# A nanobody against an actinomycete fibronectin type-III domain-containing protein

Target sequence: MTVVKSLDTPPAVGNFDDTVLVQISSASYTEGVPEVGVTFVAPTSGRVLITIGGGLRDNGANATRVFMAPQVFEDDSDGTVVLSPTVGQYGIGSAGEQSEFMYYSRTSLLSDLTPGRVYYARVMHQTSNTPGSPTADIACREITVSPA

Starting nanobody: DVQLVESGGGLVQAGGSLRLSCAASGFTFSDYNMYWGRQAPGKGREWVSGISWDGSTKAYASSVKGRFTISRDNAKNTLYLQMNNLKPEDTALYYCVKVLRPRRGATSRDDKYYYWGQGTQVTVSS

Co-folded model of the target and the binder:
């Protein structure tokens, strides 16, 4: 019988924020307030699944798309970046002119982590434009990291 | 030494308004995300609203969204909370809260990542 140690398959970790970010106007990825992130230890496989989620909307008037994506660092947010947020990879995004919250999630595989090393993962967000009277909102931001 | 001094609390009738202020000193205010928290009698601490260091991102608990407005004046080192259409359930001690790391949020909701002021009392009568 093979005994599985915690570093082989560490428990999933997650974080969730129940506030609403409102009137978002940053066209560069930023971490939001509060930041939503988790610290995790890389399993012996060196691989994790990252799931992010949130409710995204524009309230219509500005045709603003809203994007979320993970960012991962060695150690903590002052460490070396091992995954940068991007629109198409690992992330989620709304359509423009989406007046109602639609809830999106995405799970992605992150490989080539150093087994046993501590990492920090957080959700980031940005918008497609920066109108003078912003209408974009994000609700219920969530991140989970699971061993793979 | 970090100091956060809240003011502007008081007794108000339901439907009324108050504006809270937080005078900050002992750190470079414009480098830090800031929050308002509150604690109602017999309850745990609750996050009310947050604002990024540059003001580009604002967050509200769903219970106050549309009624409360957070703002900051980085030239005056002051954080504000405008509270409109107040309800009895808004009665609480309101705290100004500083994230310990500059230009970044905390990695968890653990109190060790935050500095809380002494608070200002808001009482809403029916």
């Amino acid at each position: 019988m093979t005994v599985v140690k915690s570093l082989d398959t560490p428990p999933a970790v997650g974080n969730f924020d129940d506030t609403v970010l409102v009137q978002i106007s940053s066209a560069s990825y930023t971490e939001g307030v509060p930041e939503v992130g988790v610290t995790f230890v890389a399993p012996t496989s060196g691989r994790v699944l990252i799931t992010i989620g949130g409710g995204l909307r524009d309230n219509g008037a500005n045709a603003t798309r809203v994007f979320m994506a993970p960012q991962v660092f060695e150690d903590d947010s002052d460490g070396t970046v091992v995954l940068s947020p991007t629109v198409g990879q690992y992330g989620i995004g709304s359509a423009g002119e989406q007046s109602e919250f639609m809830y999106y999630s995405r799970t992605s595989l992150l490989s080539d982590l150093t087994p046993g090393r501590v990492y920090y993962a957080r959700v980031m967000h940005q918008t497609s434009n920066t109108p003078g009277s912003p209408t974009a909102d994000i609700a219920c931001r969530e991140i989970t990291v699971s061993p793979a | 030494d970090v100091q956060l001094v809240e003011s502007g609390g008081g007794l108000v009738q339901a439907g009324g308004s108050l504006r809270l202020s937080c005078a900050a000193s002992g750190f470079t205010f414009s480098d830090y995300n800031m929050y308002w928290g509150r604690q109602a009698p017999g309850k745990g601490r609750e996050w009310v609203s947050g604002i990024s260091w540059d003001g580009s991102t604002k967050a509200y608990a769903s219970s106050v969204k549309g009624r409360f407005t957070i703002s900051r004046d980085n030239a005056k080192n002051t954080l504000y909370l405008q509270m409109n259409n107040l309800k009895p359930e808004d009665t609480a001690l309101y705290y100004c809260v500083k994230v310990l790391r500059p230009r970044r949020g905390a990695t968890s909701r653990d109190d060790k990542y935050y500095y809380w002021g002494q608070g200002t009392q808001v009482t809403v009568s029916s």

## The site

The target, a fibronectin type-III domain-containing protein from Actinomycetes, offered hydrophobic and acidic surfaces. Its Val20, Leu21, Val22, Val33 and Pro34 met the starting nanobody's CDR1, CDR2 and adjoining framework, while its Asp17 and Asp78 paired with CDR3 arginines. Numbering is sequential along each chain and follows no antibody scheme.

All structures were computed, and effects on binding were estimated from the modelled interfaces rather than measured. Each mutant was built on the running best, and its swaps were carried forward only if it took that place.

## A106I and S108K

The mutant carrying A106I and S108K was predicted to bind more weakly than the start. Binder Ala106 had grazed target Glu35 and Tyr120, and binder Ser108 had grazed target Asn15. With the larger side chains, no reliable pose emerged to explain the loss.

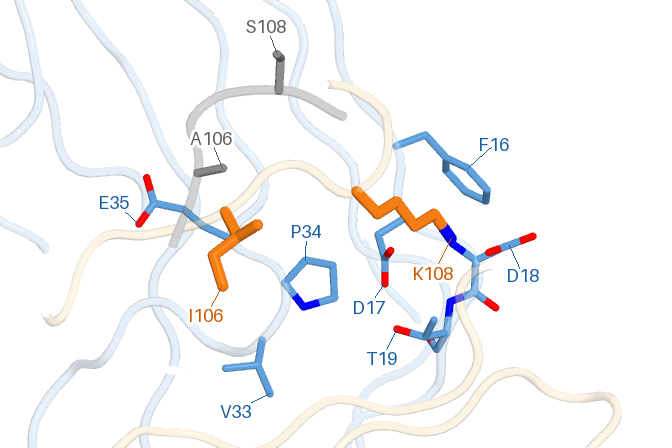
A106I and S108K laid onto the earlier pose, with old side chains gray, new ones orange and target residues, including Asp17 and Glu35, blue. Throughout, dashed lines are the polar contacts of just the one model drawn; only those that persist from model to model count as bonds in the text.

## S52N and W53R

Together, S52N and W53R were expected to help, and the mutant became the running best. Binder Trp53 had lacked a steady partner, whereas Arg53 formed a salt bridge with target Glu31. Binder Asn52 only brushed target Thr30 and Val33. The binder also gained a backbone hydrogen bond from Ser56 to target Ser25 and lost one from Tyr60 to target Val20. The new charge pair plausibly contributed, though neither swap was tested alone.

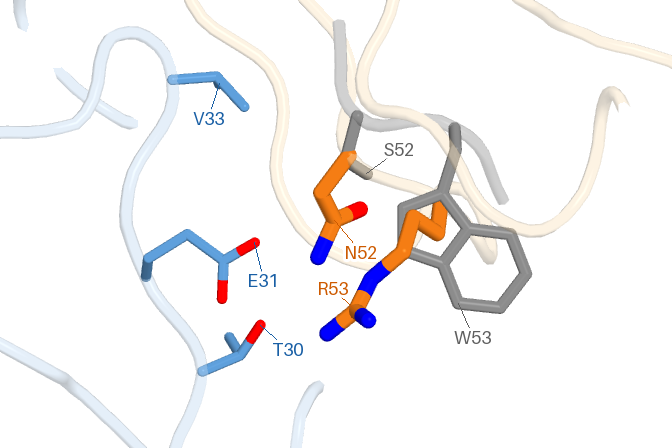
S52N and W53R beside target Thr30, Glu31 and Val33.

## R103L and A106K

With R103L and A106K, the nanobody was predicted to bind far more tightly, and both swaps were kept. The backbone of binder Arg103 had hydrogen-bonded to target Arg122. Leu103 instead lay against target Glu35 and bonded through its backbone to target Ser77. Binder Lys106 reached target Asn15, where alanine had made only glancing contacts elsewhere. Removing a positive charge near target Arg122 may have let CDR3 settle better, but the credit belongs to the pair.

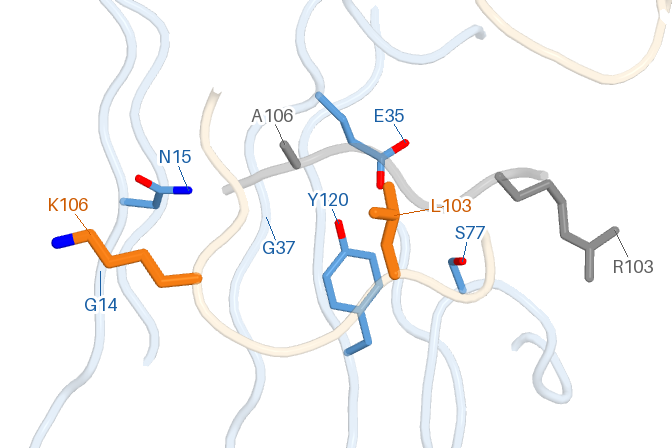
R103L and A106K near target Asn15, Glu35 and Ser77, with the old binder laid onto the new pose.

## P102N and R104K

The swaps P102N and R104K were expected to hurt badly. Binder Pro102 had rested on target Asp76 and Asp78, while Asn102 hydrogen-bonded to target Ser77 and Asp78. Binder Lys104 preserved arginine's salt bridge to target Asp76, but more distant contacts with target Ser26 and Pro34 disappeared. Proline's rigidity may have been worth more than the added hydrogen bonds.

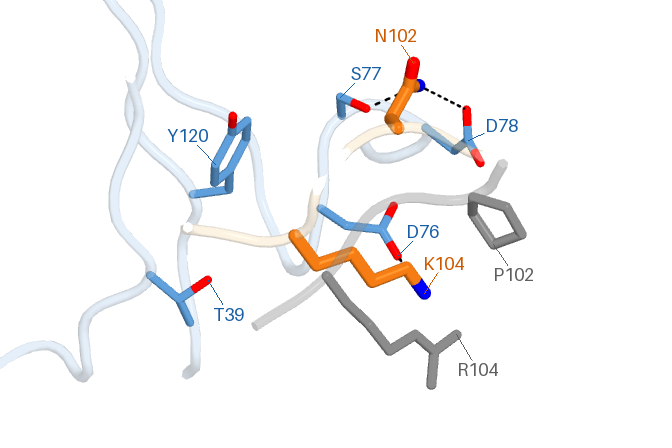
P102N and R104K near target Asp76, Ser77 and Asp78, with the old binder laid onto the new pose.

## L103D and R104K

Combining L103D with R104K gave a mutant predicted to bind much more weakly. Binder Asp103 still bonded to target Ser77, but brought a negative charge close to target Glu35 and Asp76, a likely source of repulsion. The salt bridge from binder position 104 moved from target Asp76 to Asp78.

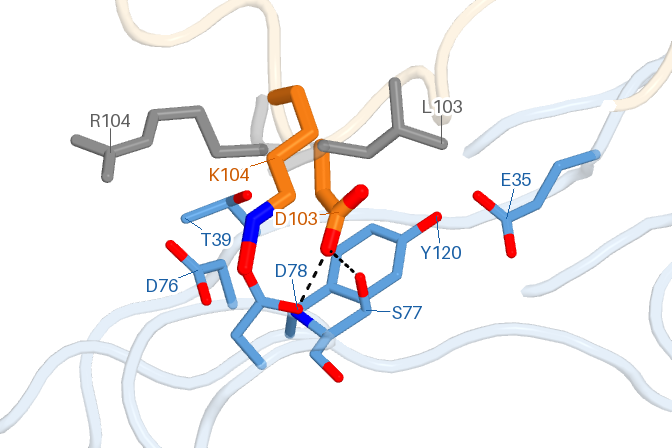
L103D and R104K among target Glu35, Asp76, Ser77 and Asp78.

## G50E and K58R

G50E and K58R were expected to hurt considerably. Binder Gly50 had sat just within reach of target Val33, and binder Lys58 had paired backbones with target Val22. The mutant could not be placed with confidence. Glutamate may have been too large or too polar beside that hydrophobic surface.

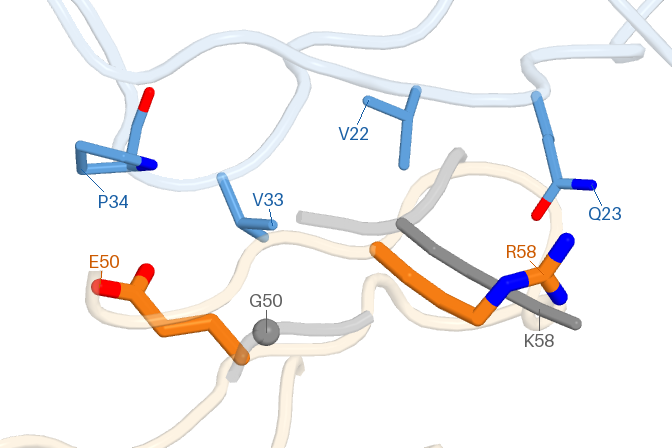
G50E and K58R near target Val22 and Val33.

## N33S and T107V

The mutant with N33S and T107V was predicted to bind more tightly and became the running best. Binder Ser33 kept a hydrogen bond to target Glu31 but gave up asparagine's contacts with target Gly32 and Val33. Binder Val107 lost threonine's side-chain hydrogen bonds, while retaining backbone bonds to target Asn15 and Gly37 and packing against target Tyr120. Valine may suit that aromatic neighbour, but the contacts, mostly losses, did not explain the gain.

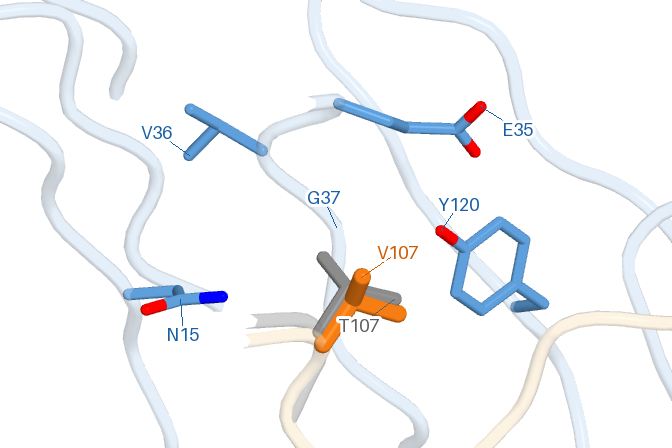
T107V beside target Asn15, Gly37 and Tyr120.

## G50M and A59Y

After G50M and A59Y, the nanobody was predicted to bind far more weakly. Binder Gly50 and Ala59 had both skimmed target Val33, and the alanine also lay along target Thr19 to Val22. Crowding is a reasonable guess, although the mutant's pose was too uncertain to show it.

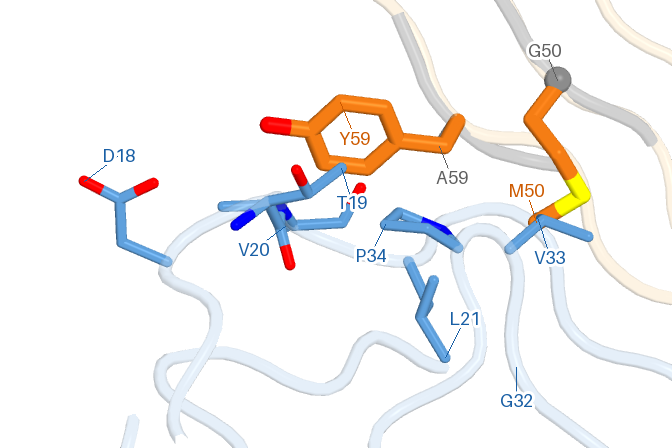
G50M and A59Y laid onto the earlier pose, near target Thr19, Leu21 and Val33.

## N52L and L103R

Pairing N52L with L103R was expected to hurt severely. In the running best, binder Asn52 hydrogen-bonded to target Thr30, which a leucine side chain cannot do. Restoring Arg103 removed the binder leucine that had rested on target Glu35. No dependable pose resulted, and either swap could have been responsible.

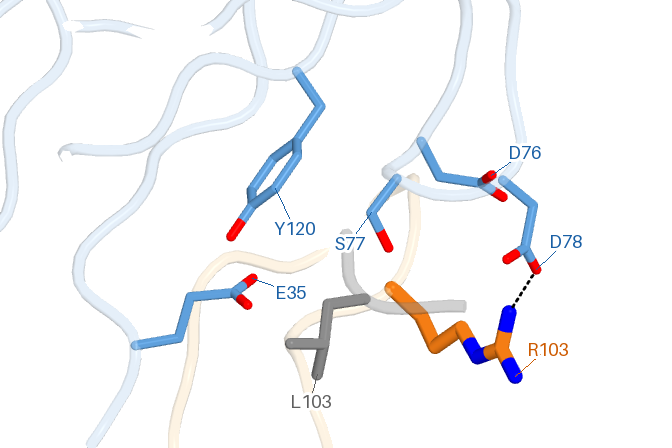
L103R near target Glu35, Ser77 and Tyr120.

## R101G and L103I

The R101G and L103I mutant was predicted to bind much more weakly, and its placement was unresolved. Glycine could not reproduce the salt bridge from binder Arg101 to target Asp78, and may have loosened CDR3. Isoleucine branches closer to the backbone than leucine, which might have disturbed the bonds to target Ser77.

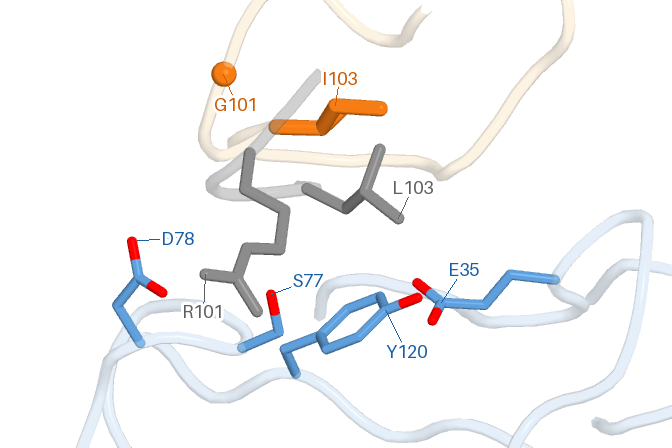
R101G and L103I near target Glu35, Ser77 and Asp78.

## L103F and G105S

Introducing L103F and G105S was expected to hurt greatly. Binder Phe103 lost leucine's hold on target Glu35 and Ser77, merely brushing target Asp76 and Tyr120. Binder Ser105 lost glycine's backbone hydrogen bonds to target Thr39. Added bulk probably kept the loop's main chain from its partners.

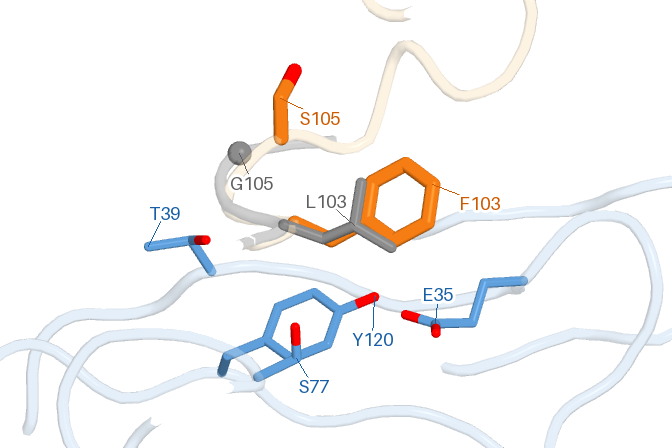
L103F and G105S beside target Glu35, Thr39, Ser77 and Tyr120.

## G105Y and V107Y

With G105Y and V107Y, the mutant was predicted to bind far more weakly. Binder Tyr105 found no lasting contact in place of the bonds to target Thr39. Binder Tyr107 lay against target Pro34, abandoning target Asn15, Gly37 and Tyr120. Binder Pro102, Leu103 and Lys106 also lost packing, suggesting that the rings displaced much of CDR3.

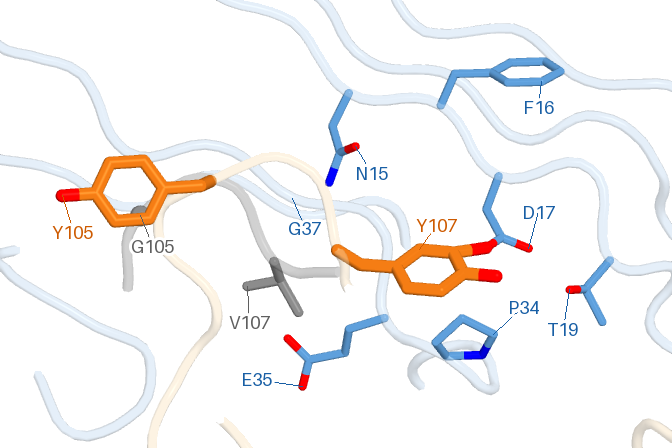
G105Y and V107Y near target Asn15, Pro34 and Gly37.

## A59I and K106H

A59I with K106H was expected to hurt substantially. The swaps enlarged binder Ala59, which lay close to target Leu21, and replaced the flexible binder lysine that had leaned on target Asn15. Without a trustworthy pose, the cause remained open.

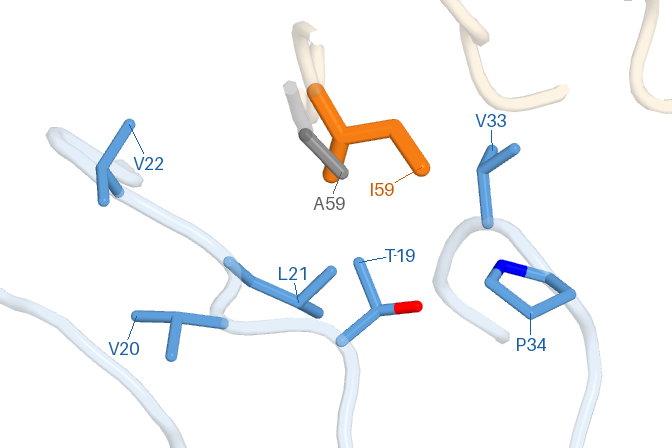
A59I beside target Val20, Leu21 and Val33.

## K58R and A59I

The mutant bearing K58R and A59I was predicted to bind much more weakly. Binder Ile59 packed against target Leu21 and Val33, which alanine had only grazed. However, binder Arg58 lost lysine's backbone bond to target Val22, and binder Ser56 lost its own to target Ser25. The extra packing seems to have come at the expense of CDR2's backbone pairing.

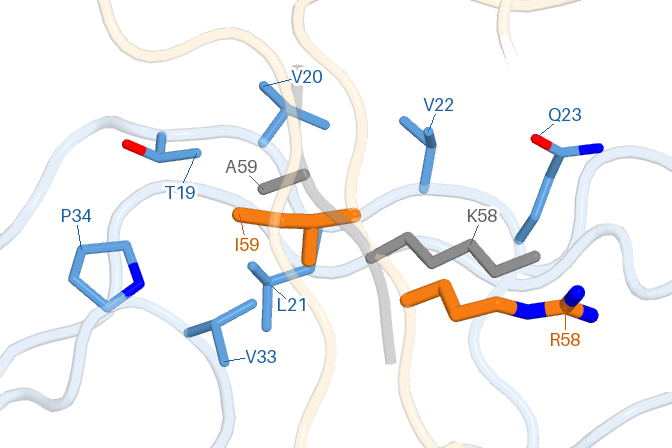
K58R and A59I beside target Leu21, Val22 and Val33.

## K58I and P102K

Together, K58I and P102K were expected to hurt markedly. Binder Ile58 kept the backbone bond to target Val22 and added packing there. Binder Lys102 touched target Asp78 without forming a salt bridge, and lost proline's contact with target Asp76. These modest changes hardly explained so large a setback, though proline's stiffness may again have mattered.

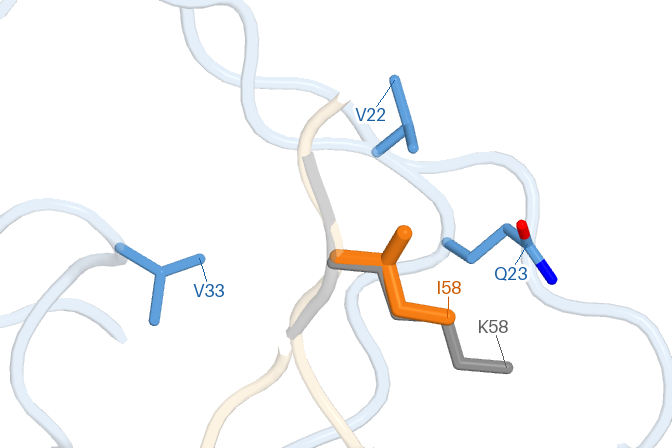
K58I near target Val22, Gln23 and Val33.

## S56N and R109Q

S56N and R109Q yielded a nanobody predicted to bind far more weakly. Binder Asn56 preserved serine's contacts with target Ser25 and Ser26. Binder Gln109 lost arginine's hydrogen bond to target Thr19, and the salt bridge from binder Arg104 to target Asp76 also vanished. The losses pointed toward CDR3 without isolating the cause.

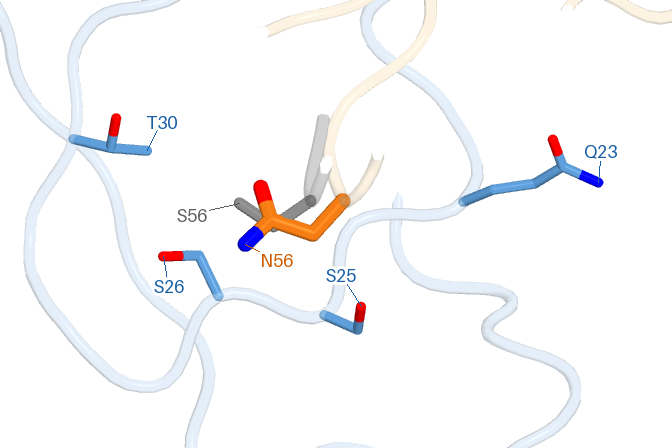
S56N beside target Ser25 and Ser26.

## S56G and P102F

The combination of S56G and P102F was expected to hurt heavily. It removed the binder serine that had rested on target Ser26 and put a bulky aromatic ring where binder Pro102 had met target Asp76 and Asp78. Both loops may have become less constrained, but no convincing pose was available to check this.

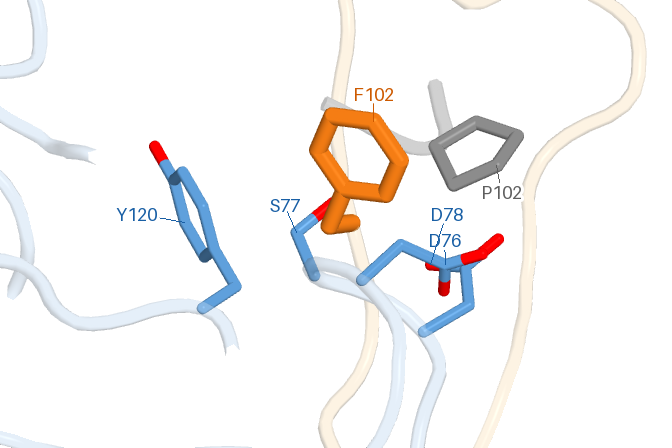
P102F laid onto the earlier pose, near target Asp76, Ser77 and Asp78.

## The resulting nanobody

The overall best was the mutant that added N33S and T107V to S52N, W53R, R103L and A106K. It was predicted to bind far more tightly than the start, with a confidently modelled interface.

Final sequence: DVQLVESGGGLVQAGGSLRLSCAASGFTFSDYSMYWGRQAPGKGREWVSGINRDGSTKAYASSVKGRFTISRDNAKNTLYLQMNNLKPEDTALYYCVKVLRPLRGKVSRDDKYYYWGQGTQVTVSS

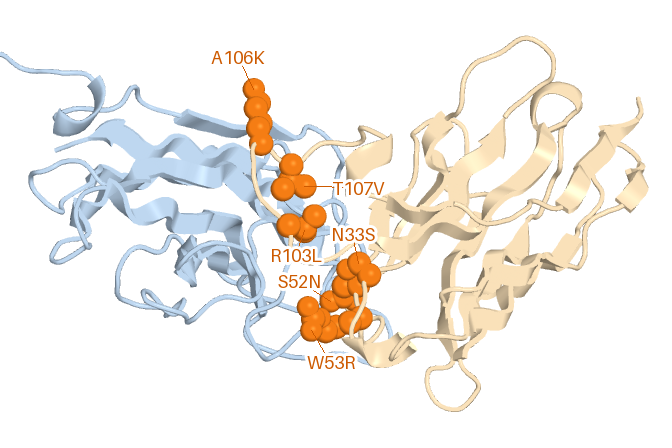
The whole final complex, with the target pale blue, the binder pale orange and side chains that differ from the start as orange spheres.

## What this target wants from a binder

The predictions favored loops whose backbones could hydrogen-bond to the target. Binder Ser56 and Lys58 paired with target Ser25 and Val22, while binder Leu103, Gly105 and Val107 paired with target Ser77, Thr39 and Gly37. Binder Tyr35, Thr57 and Tyr60 covered the hydrophobic patch.

Because swaps came in pairs, individual preferences remain inferences. The favored binder placed arginines at 53, 101 and 104 against target Glu31, Asp78 and Asp76, and another at 109 against target Thr19. It had small polar residues at 33 and 52, proline at 102, leucine at 103, glycine at 105, lysine at 106 and valine at 107.

The predictions argued against enlarging binder Gly50, Ala59 or Gly105, replacing Pro102, removing the arginines at 101, 104 or 109, or putting charge or an aromatic ring at 103. Even isoleucine at 103 appeared only in a losing pair. Added side-chain packing did not pay where backbone pairing was lost.